Researcher: The target is Immunity protein 8 of a polymorphic toxin system, from an unclassified Frondihabitans: MTSQWTVQRFFDEIVPSAVLPAIATLLTPSERASVRIRIVDWEGADVSGETPIGENELMLEVTVLGEACGQYLFAPESVEEFERRFYNGLQDFISESTFGWGQLRGPVLPLSLDES

The starting binder is an antibody Fv: VH: EVKLHQSGAELVNPGASVKISCKAPGYPDTINYIEWVKQRPGHGLEWIGEINLKYGETNYNEKFKDKATFTADTSSNTAYMQLSSLTSDDSAVYYCAKGNFTYWGQGTTVTVSS VL: DIELTQSPSSMYASLGERVTITCKASQDIGNDLNWFQQKPGKSPKTLIYHASLLKDGVPSRFSGSGSGQDYSLIISSLEFEDMGIYYCLQTYSFPLTFGGGTKLELK

Modelled complex:
């Protein structure tokens, strides 16, 4: 993602291509139905769709069954790098959550693109 | 307090198609699936499948893959289910639901004439 | 597909009785189980989600318990309006599947 990416573009393009597939792989249909996704600033407030990602300290907040985890949004970062980081972060979050405690769900992704 | 509104009852001929709508009040959240359920007298409840209202992603029960087609209109928060090549076995009440089935539509009765 | 077996298929009970309805899954479903009530001519109404969580607005006489493959819906003291058909649903994996239902009638 570059400084040309906005919050609205992230929701339009990255959520369906990277976030939804990870959720479908790592969460059950029941858990997935509870998911809420927000992009928040450093104070935890929602931001406008026009907000540039690369010029702000923004966090993707994901809530599952009332428990939340956060992923910082970096720029520059490729969509593929974000996808792996998000997948791994969600996988770790589930293992520490009350609903998924101690579980390693889903396949283990390569640590970097150089390993593919 | 959240109410799903479905389109009205349908009386149709064998071999025809029908399209059922399900309007969900707008939520700003991005991960909202509309579930479709069939109920025939004496057959209980069957899950047909689901559609993501915003992104259009679908998951079908394999039993209904050739019977049902889901679409969505994000601007109106409306999901659609089209049932094709109707037979008497398709006569049923069809429900939509959302939020892990915590909210249900009122049901749409489809009657396929004999 | 995950099969849900409800027991009993039908029952009679008196006002004020404790009622227990069971749902057995063909595999561990990780508490991804919902309970519904359906009255004649009405849409299903959700009572319990995630095996034991009471939906807002549902009377506290309803509760859910269980884990793994074995789940129960409990009505602590039956009231007249509790008559109807009760269904379980697993939301652990696709395809989502319902139990066969339990018809609850007043004795």

Where do they meet?

Modeller: The light chain sits against target T28, P29 and S30. The heavy chain reaches target R32, R36 and a hydrophobic patch including F11, V15, P16, L20 and V35. Numbering is sequential along each chain, not an antibody scheme. All structures and changes in binding here are computed, not measured.

Researcher: Heavy-chain D29 forms a salt bridge with target R36, while heavy-chain Y33 touches target R32 and heavy-chain Y55 covers the patch. Do D29Q, Y33D and Y55W together leave binding intact?

Modeller: No, they severely impair predicted binding. No reliable pose emerges, and their individual effects cannot be separated.

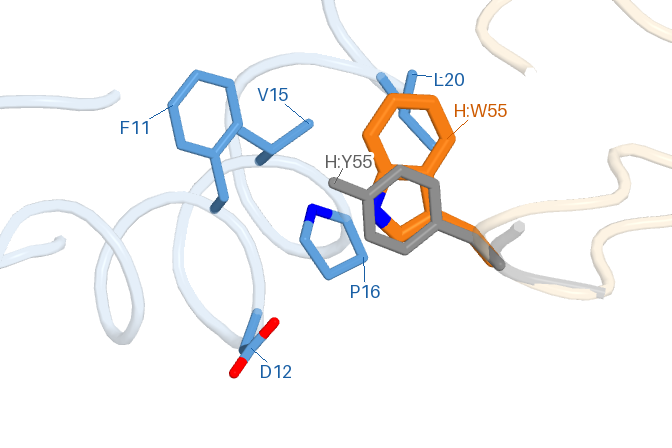
Heavy-chain Y55W overlaid on the earlier pose near target F11, V15, P16 and L20, with the old side chain gray, the new orange and target residues blue. These views use one predicted model apiece and draw its polar contacts as dashes; the discussion ignores those that don't recur across predictions.

Researcher: How does heavy-chain D29G alone, removing the charge that pairs with target R36, affect recognition?

Modeller: Predicted recognition suffers greatly, and the binder's placement becomes uncertain. The missing salt bridge may matter, or glycine may loosen the loop.

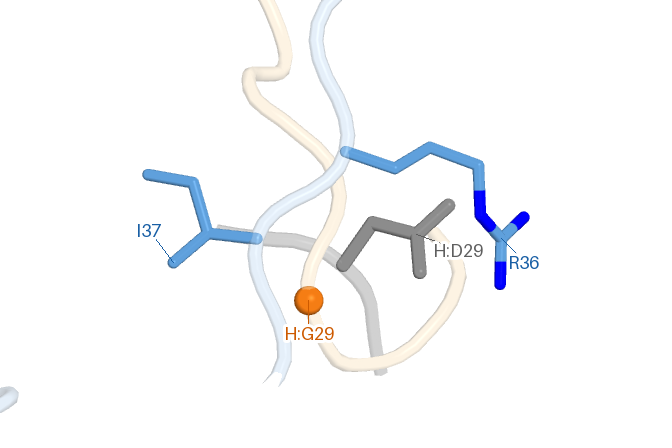
Heavy-chain D29G with target R36 and I37.

Researcher: Suppose heavy-chain D29F replaces that aspartate, alongside heavy-chain T102K and light-chain N31K, at positions without stable target contacts. Does the binder hold on differently?

Modeller: Yes, it is predicted to lose much of its hold. There is no dependable structure to show why.

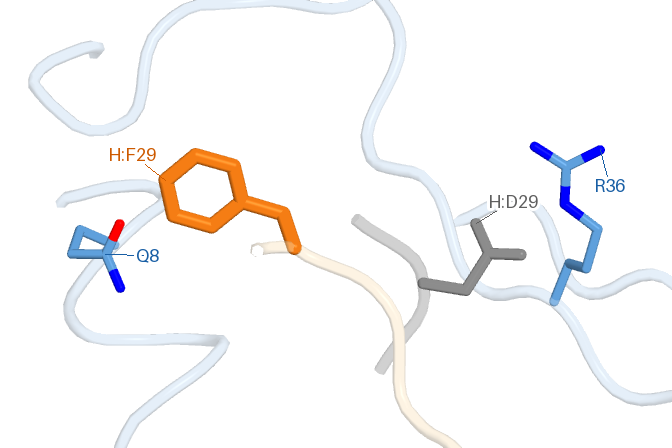
Heavy-chain D29F overlaid on the earlier pose, with target Q8 and R36.

Researcher: Heavy-chain I31 touches target L20, V35 and I37; light-chain D32 meets target T28 and S30; light-chain F94 rests on target P29. Does binding survive I31L, D32F and F94Y together?

Modeller: Predicted binding is badly impaired, with no settled pose. Any of the three could be responsible, and the start remains the running best.

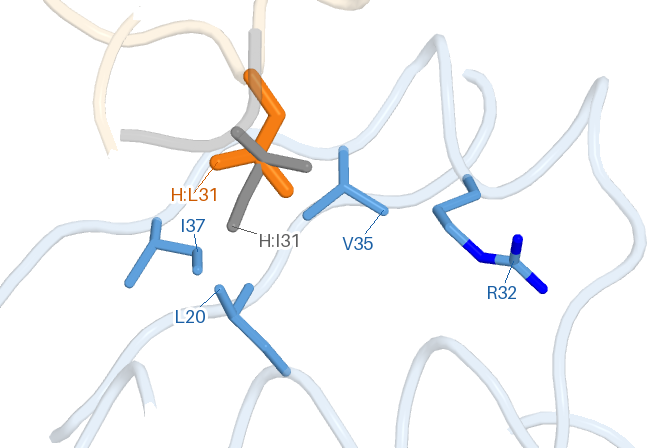
Heavy-chain I31L with target L20, R32, V35 and I37.

Researcher: Light-chain T91 hydrogen-bonds to target S30 through both backbone and side chain. What does T91S do to recognition?

Modeller: Predicted recognition improves, making this the running best. Serine keeps the backbone bond and lies against target P29 and S30, though the other bond goes, as does heavy-chain T30's contact with target F11. Dropping the methyl group may allow a closer fit.

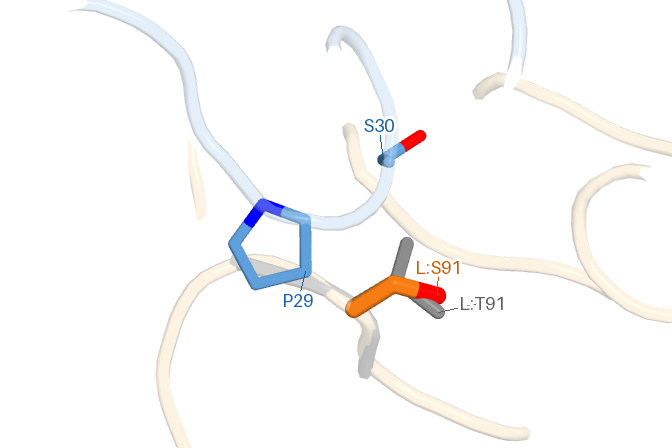
Light-chain T91S with target P29 and S30.

Researcher: Heavy-chain I31 now touches target V35 and I37, with a backbone hydrogen bond to V35. If we swap in I31M, does the hold change?

Modeller: Yes, the binder is predicted to hold on better, and I31M carries forward. Methionine contacts target L20, I23, R32 and V35, suggesting that its long, flexible side chain fits the patch better. The gain comes despite losing the salt bridge from heavy-chain D29 to target R36.

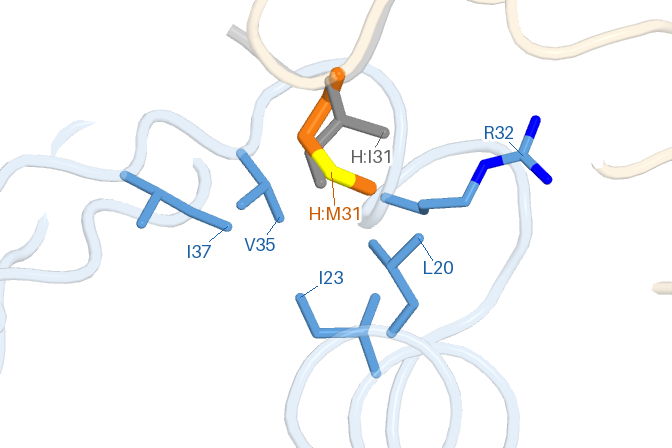
Heavy-chain I31M with target L20, I23, R32, V35 and I37.

Researcher: With heavy-chain D29 now lacking a stable partner, does D29F alone leave binding intact?

Modeller: No, it impairs predicted binding. Phenylalanine finds no lasting partner either, so contacts do not explain the decline.

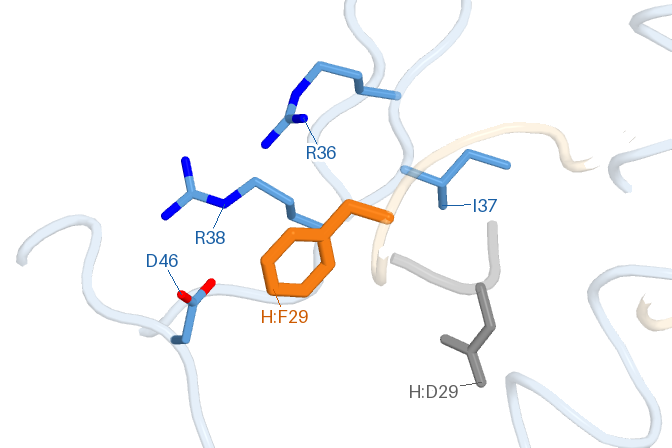
Heavy-chain D29F, with the earlier binder overlaid on the new pose, near target R36, I37, R38 and D46.

Researcher: Light-chain D32 hydrogen-bonds to target T28 and S30 but sits near the similarly charged target E31. How does D32W affect recognition?

Modeller: Modelled recognition suffers heavily, leaving no trustworthy pose. Tryptophan probably sacrifices those bonds and crowds the site, outweighing any relief from repulsion.

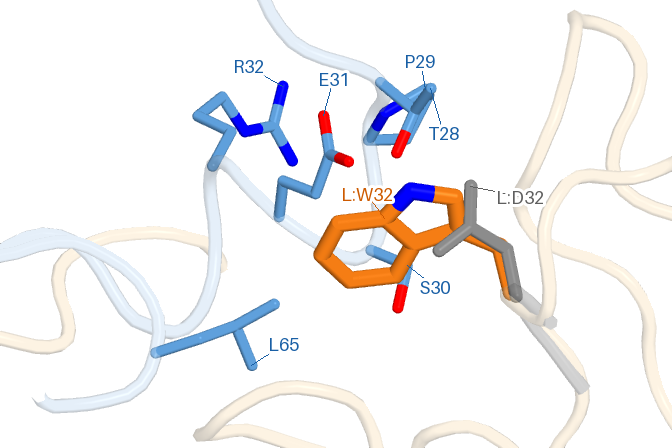
Light-chain D32W overlaid on the earlier pose, with target T28, S30, E31 and L65.

Researcher: Heavy-chain Y55 hydrogen-bonds to the target's F11 backbone and covers its V15, P16 and L20. Does the Y55F variant hold on differently?

Modeller: Yes, its predicted hold weakens. The ring still meets target P16 and L20, but the hydrogen bond and V15 contact disappear. The hydroxyl likely anchors the ring on the patch.

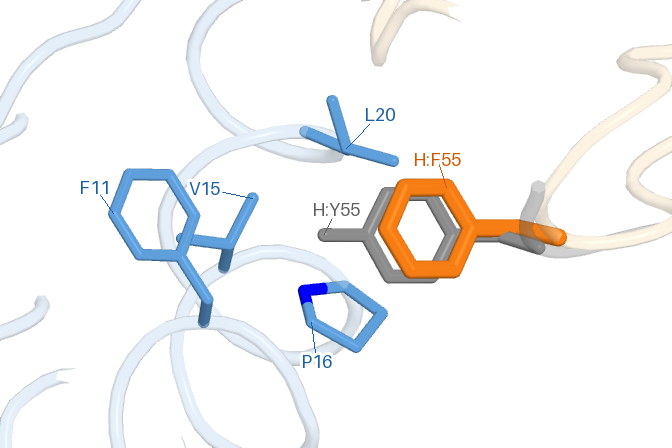
Heavy-chain Y55F with target F11, V15, P16 and L20.

Researcher: Heavy-chain E50 forms a salt bridge with target R32. Does E50I leave binding intact?

Modeller: No, predicted binding falls sharply, and the binder cannot be placed reliably. Isoleucine presumably leaves the arginine's charge poorly compensated within the interface.

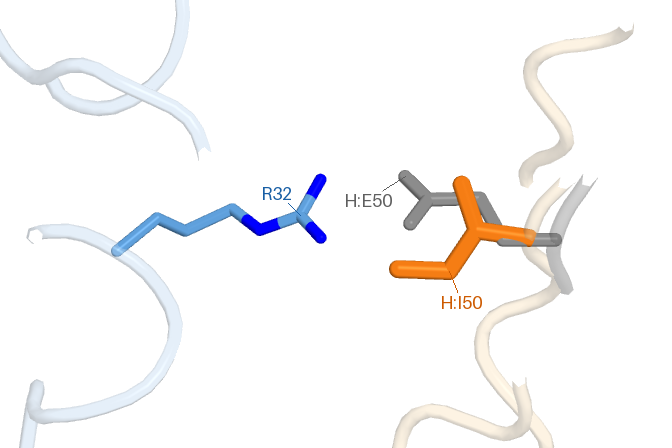
Heavy-chain E50I overlaid on the earlier pose, with target R32.

Researcher: Heavy-chain N32, G99 and T102 make no consistent target contact. What do N32D, G99D and T102K together do to recognition?

Modeller: Predicted recognition improves, and all three join the running best. Heavy-chain D99 just grazes target A33, while the others still lack stable contacts, which explains little. Loop shape or electrostatics may contribute, but no single substitution can take the credit.

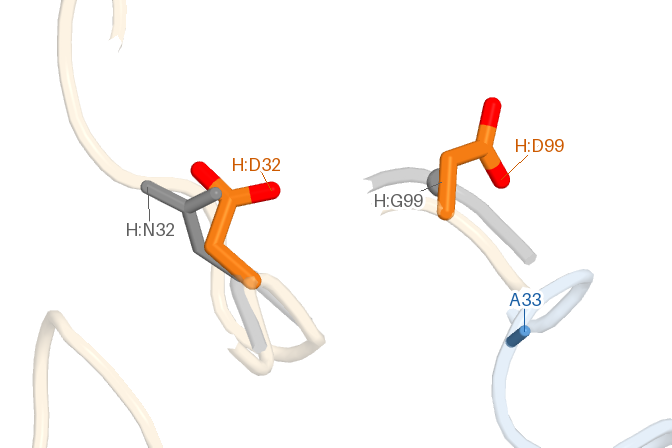
Heavy-chain G99D and N32D with target A33.

Researcher: In this design heavy-chain D29 brushes target R36. Does swapping in D29F here change the hold?

Modeller: Not really; the predicted hold is about the same, so aspartate stays. Phenylalanine lies against target R36, perhaps compensating for the aspartate's removal. A substitution's effect can depend on the surrounding sequence.

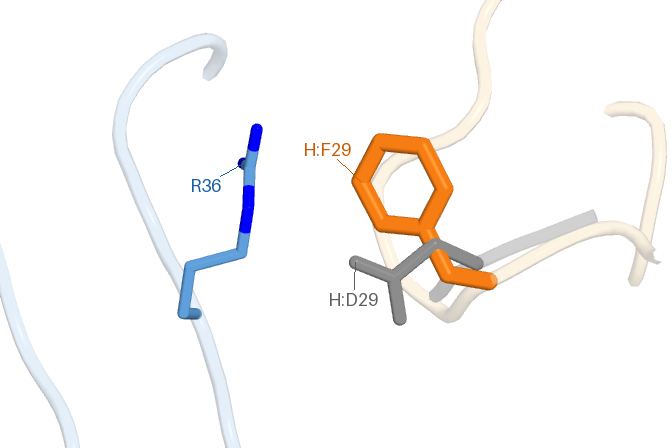
Heavy-chain D29F with target R36.

Researcher: Light-chain N31 has no persistent target contact. Does N31K alone leave binding intact?

Modeller: Yes, predicted binding is essentially untouched. Lysine does not engage the target either, and it is not kept.

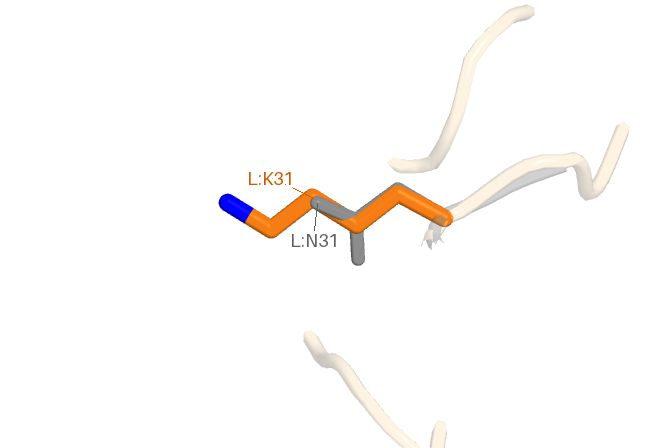
Close-up of light-chain N31K.

Researcher: Light-chain S91 sits against target S30, their backbones hydrogen-bonded. How does S91R affect recognition?

Modeller: Predicted recognition suffers greatly. Arginine keeps that bond and adds one to the target's P29 backbone, but brings positive charge near target R32. Heavy-chain E35 loses a salt bridge to that residue, and heavy-chain N100 loses its hydrogen bond to target S30. Bulk and repulsion probably disrupt this polar network.

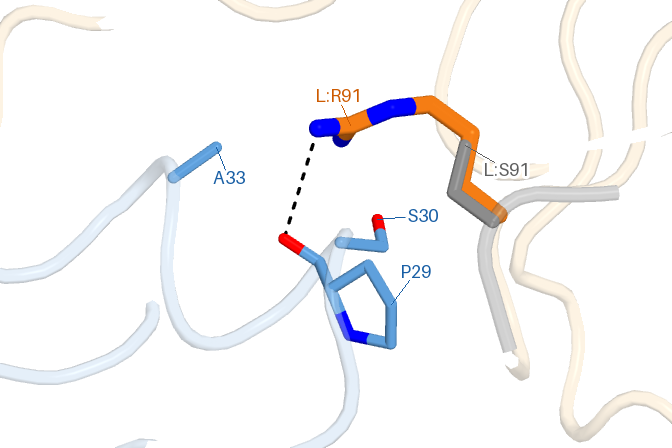
Light-chain S91R with target P29, S30 and A33.

Researcher: Heavy-chain T30 touches target F11 again in the running best. Does the T30F variant hold on differently?

Modeller: Yes, it is predicted to hold less well. Phenylalanine contacts target V35, R36 and I37 instead, and heavy-chain M31 regains contact with target R32. The ring may be too large for threonine's place beside target F11.

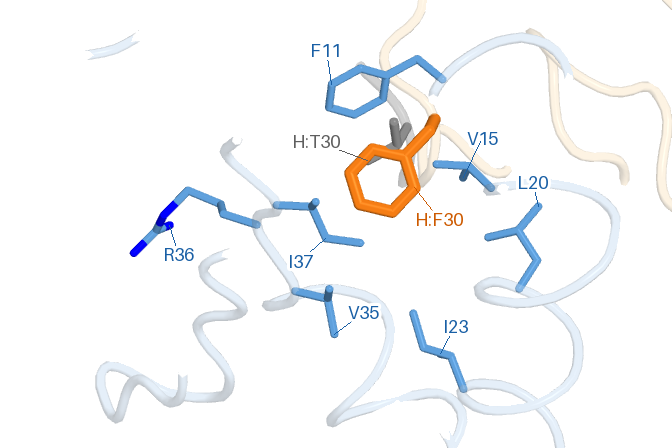
Heavy-chain T30F with target F11, V35, R36 and I37.

Researcher: Light-chain D32 bonds to target T28 and S30, while light-chain Y92 and F94 rest on target T28 and P29, respectively. Do D32H, Y92F and F94V together leave binding intact?

Modeller: No, they impair predicted binding. Histidine keeps the hydrogen bonds and touches target E31, phenylalanine still meets target T28, and heavy-chain M31 picks up target R32. Valine, however, only skims target P29. That reduced packing is a plausible cause, though it is not isolated.

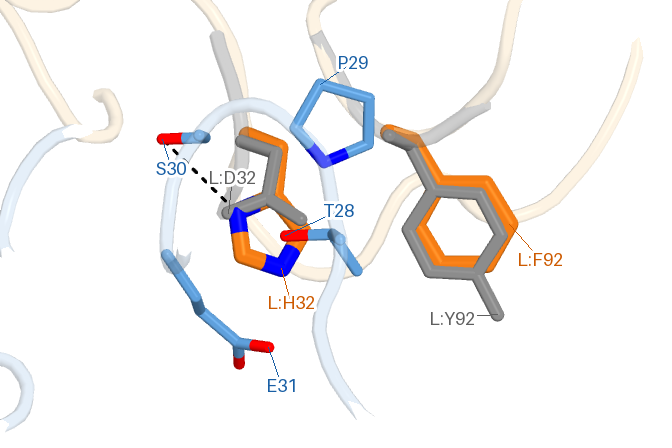
Light-chain D32H and Y92F with target T28, P29, S30 and E31.

Researcher: Which design is best overall?

Modeller: The one carrying light-chain T91S with heavy-chain I31M, N32D, G99D and T102K. It has a confidently modelled interface and is predicted to bind far better than the start: VH: EVKLHQSGAELVNPGASVKISCKAPGYPDTMDYIEWVKQRPGHGLEWIGEINLKYGETNYNEKFKDKATFTADTSSNTAYMQLSSLTSDDSAVYYCAKDNFKYWGQGTTVTVSS VL: DIELTQSPSSMYASLGERVTITCKASQDIGNDLNWFQQKPGKSPKTLIYHASLLKDGVPSRFSGSGSGQDYSLIISSLEFEDMGIYYCLQSYSFPLTFGGGTKLELK

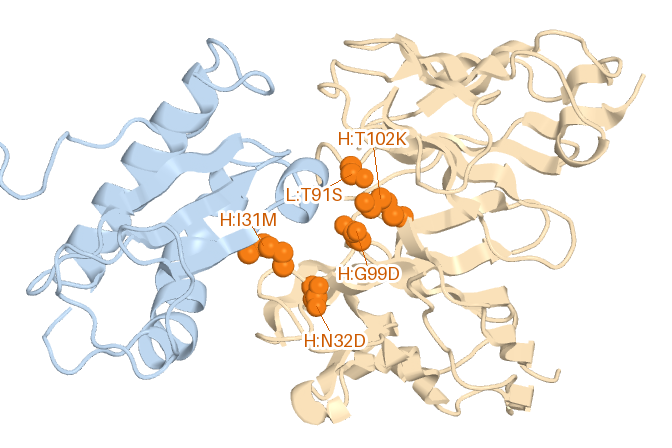
The final complex, with the target pale blue, the binder pale orange and side chains that differ from the start as orange spheres.

Researcher: What does this target want from a binder?

Modeller: The predictions favor acidic partners for target R32, supplied by heavy-chain E35 and E50, with heavy-chain Y33 alongside. On the hydrophobic patch, they favor flexible methionine at heavy-chain 31, tyrosine with its hydroxyl at heavy-chain 55, and compact threonine at heavy-chain 30. Around target T28, P29 and S30, they favor small hydrogen-bonding residues, light-chain S91 and D32 and heavy-chain N100, flanked by packing from light-chain Y92, F94 and L96. Heavy-chain D32, D99 and K102 are supported only as a group.

They argue against a bulky positive residue at light-chain 91, tryptophan at light-chain 32, phenylalanine at heavy-chain 30 and a hydrophobic replacement for heavy-chain E50. At heavy-chain 29, aspartate remains the safer choice: glycine is costly in the starting design, and phenylalanine is at best neutral.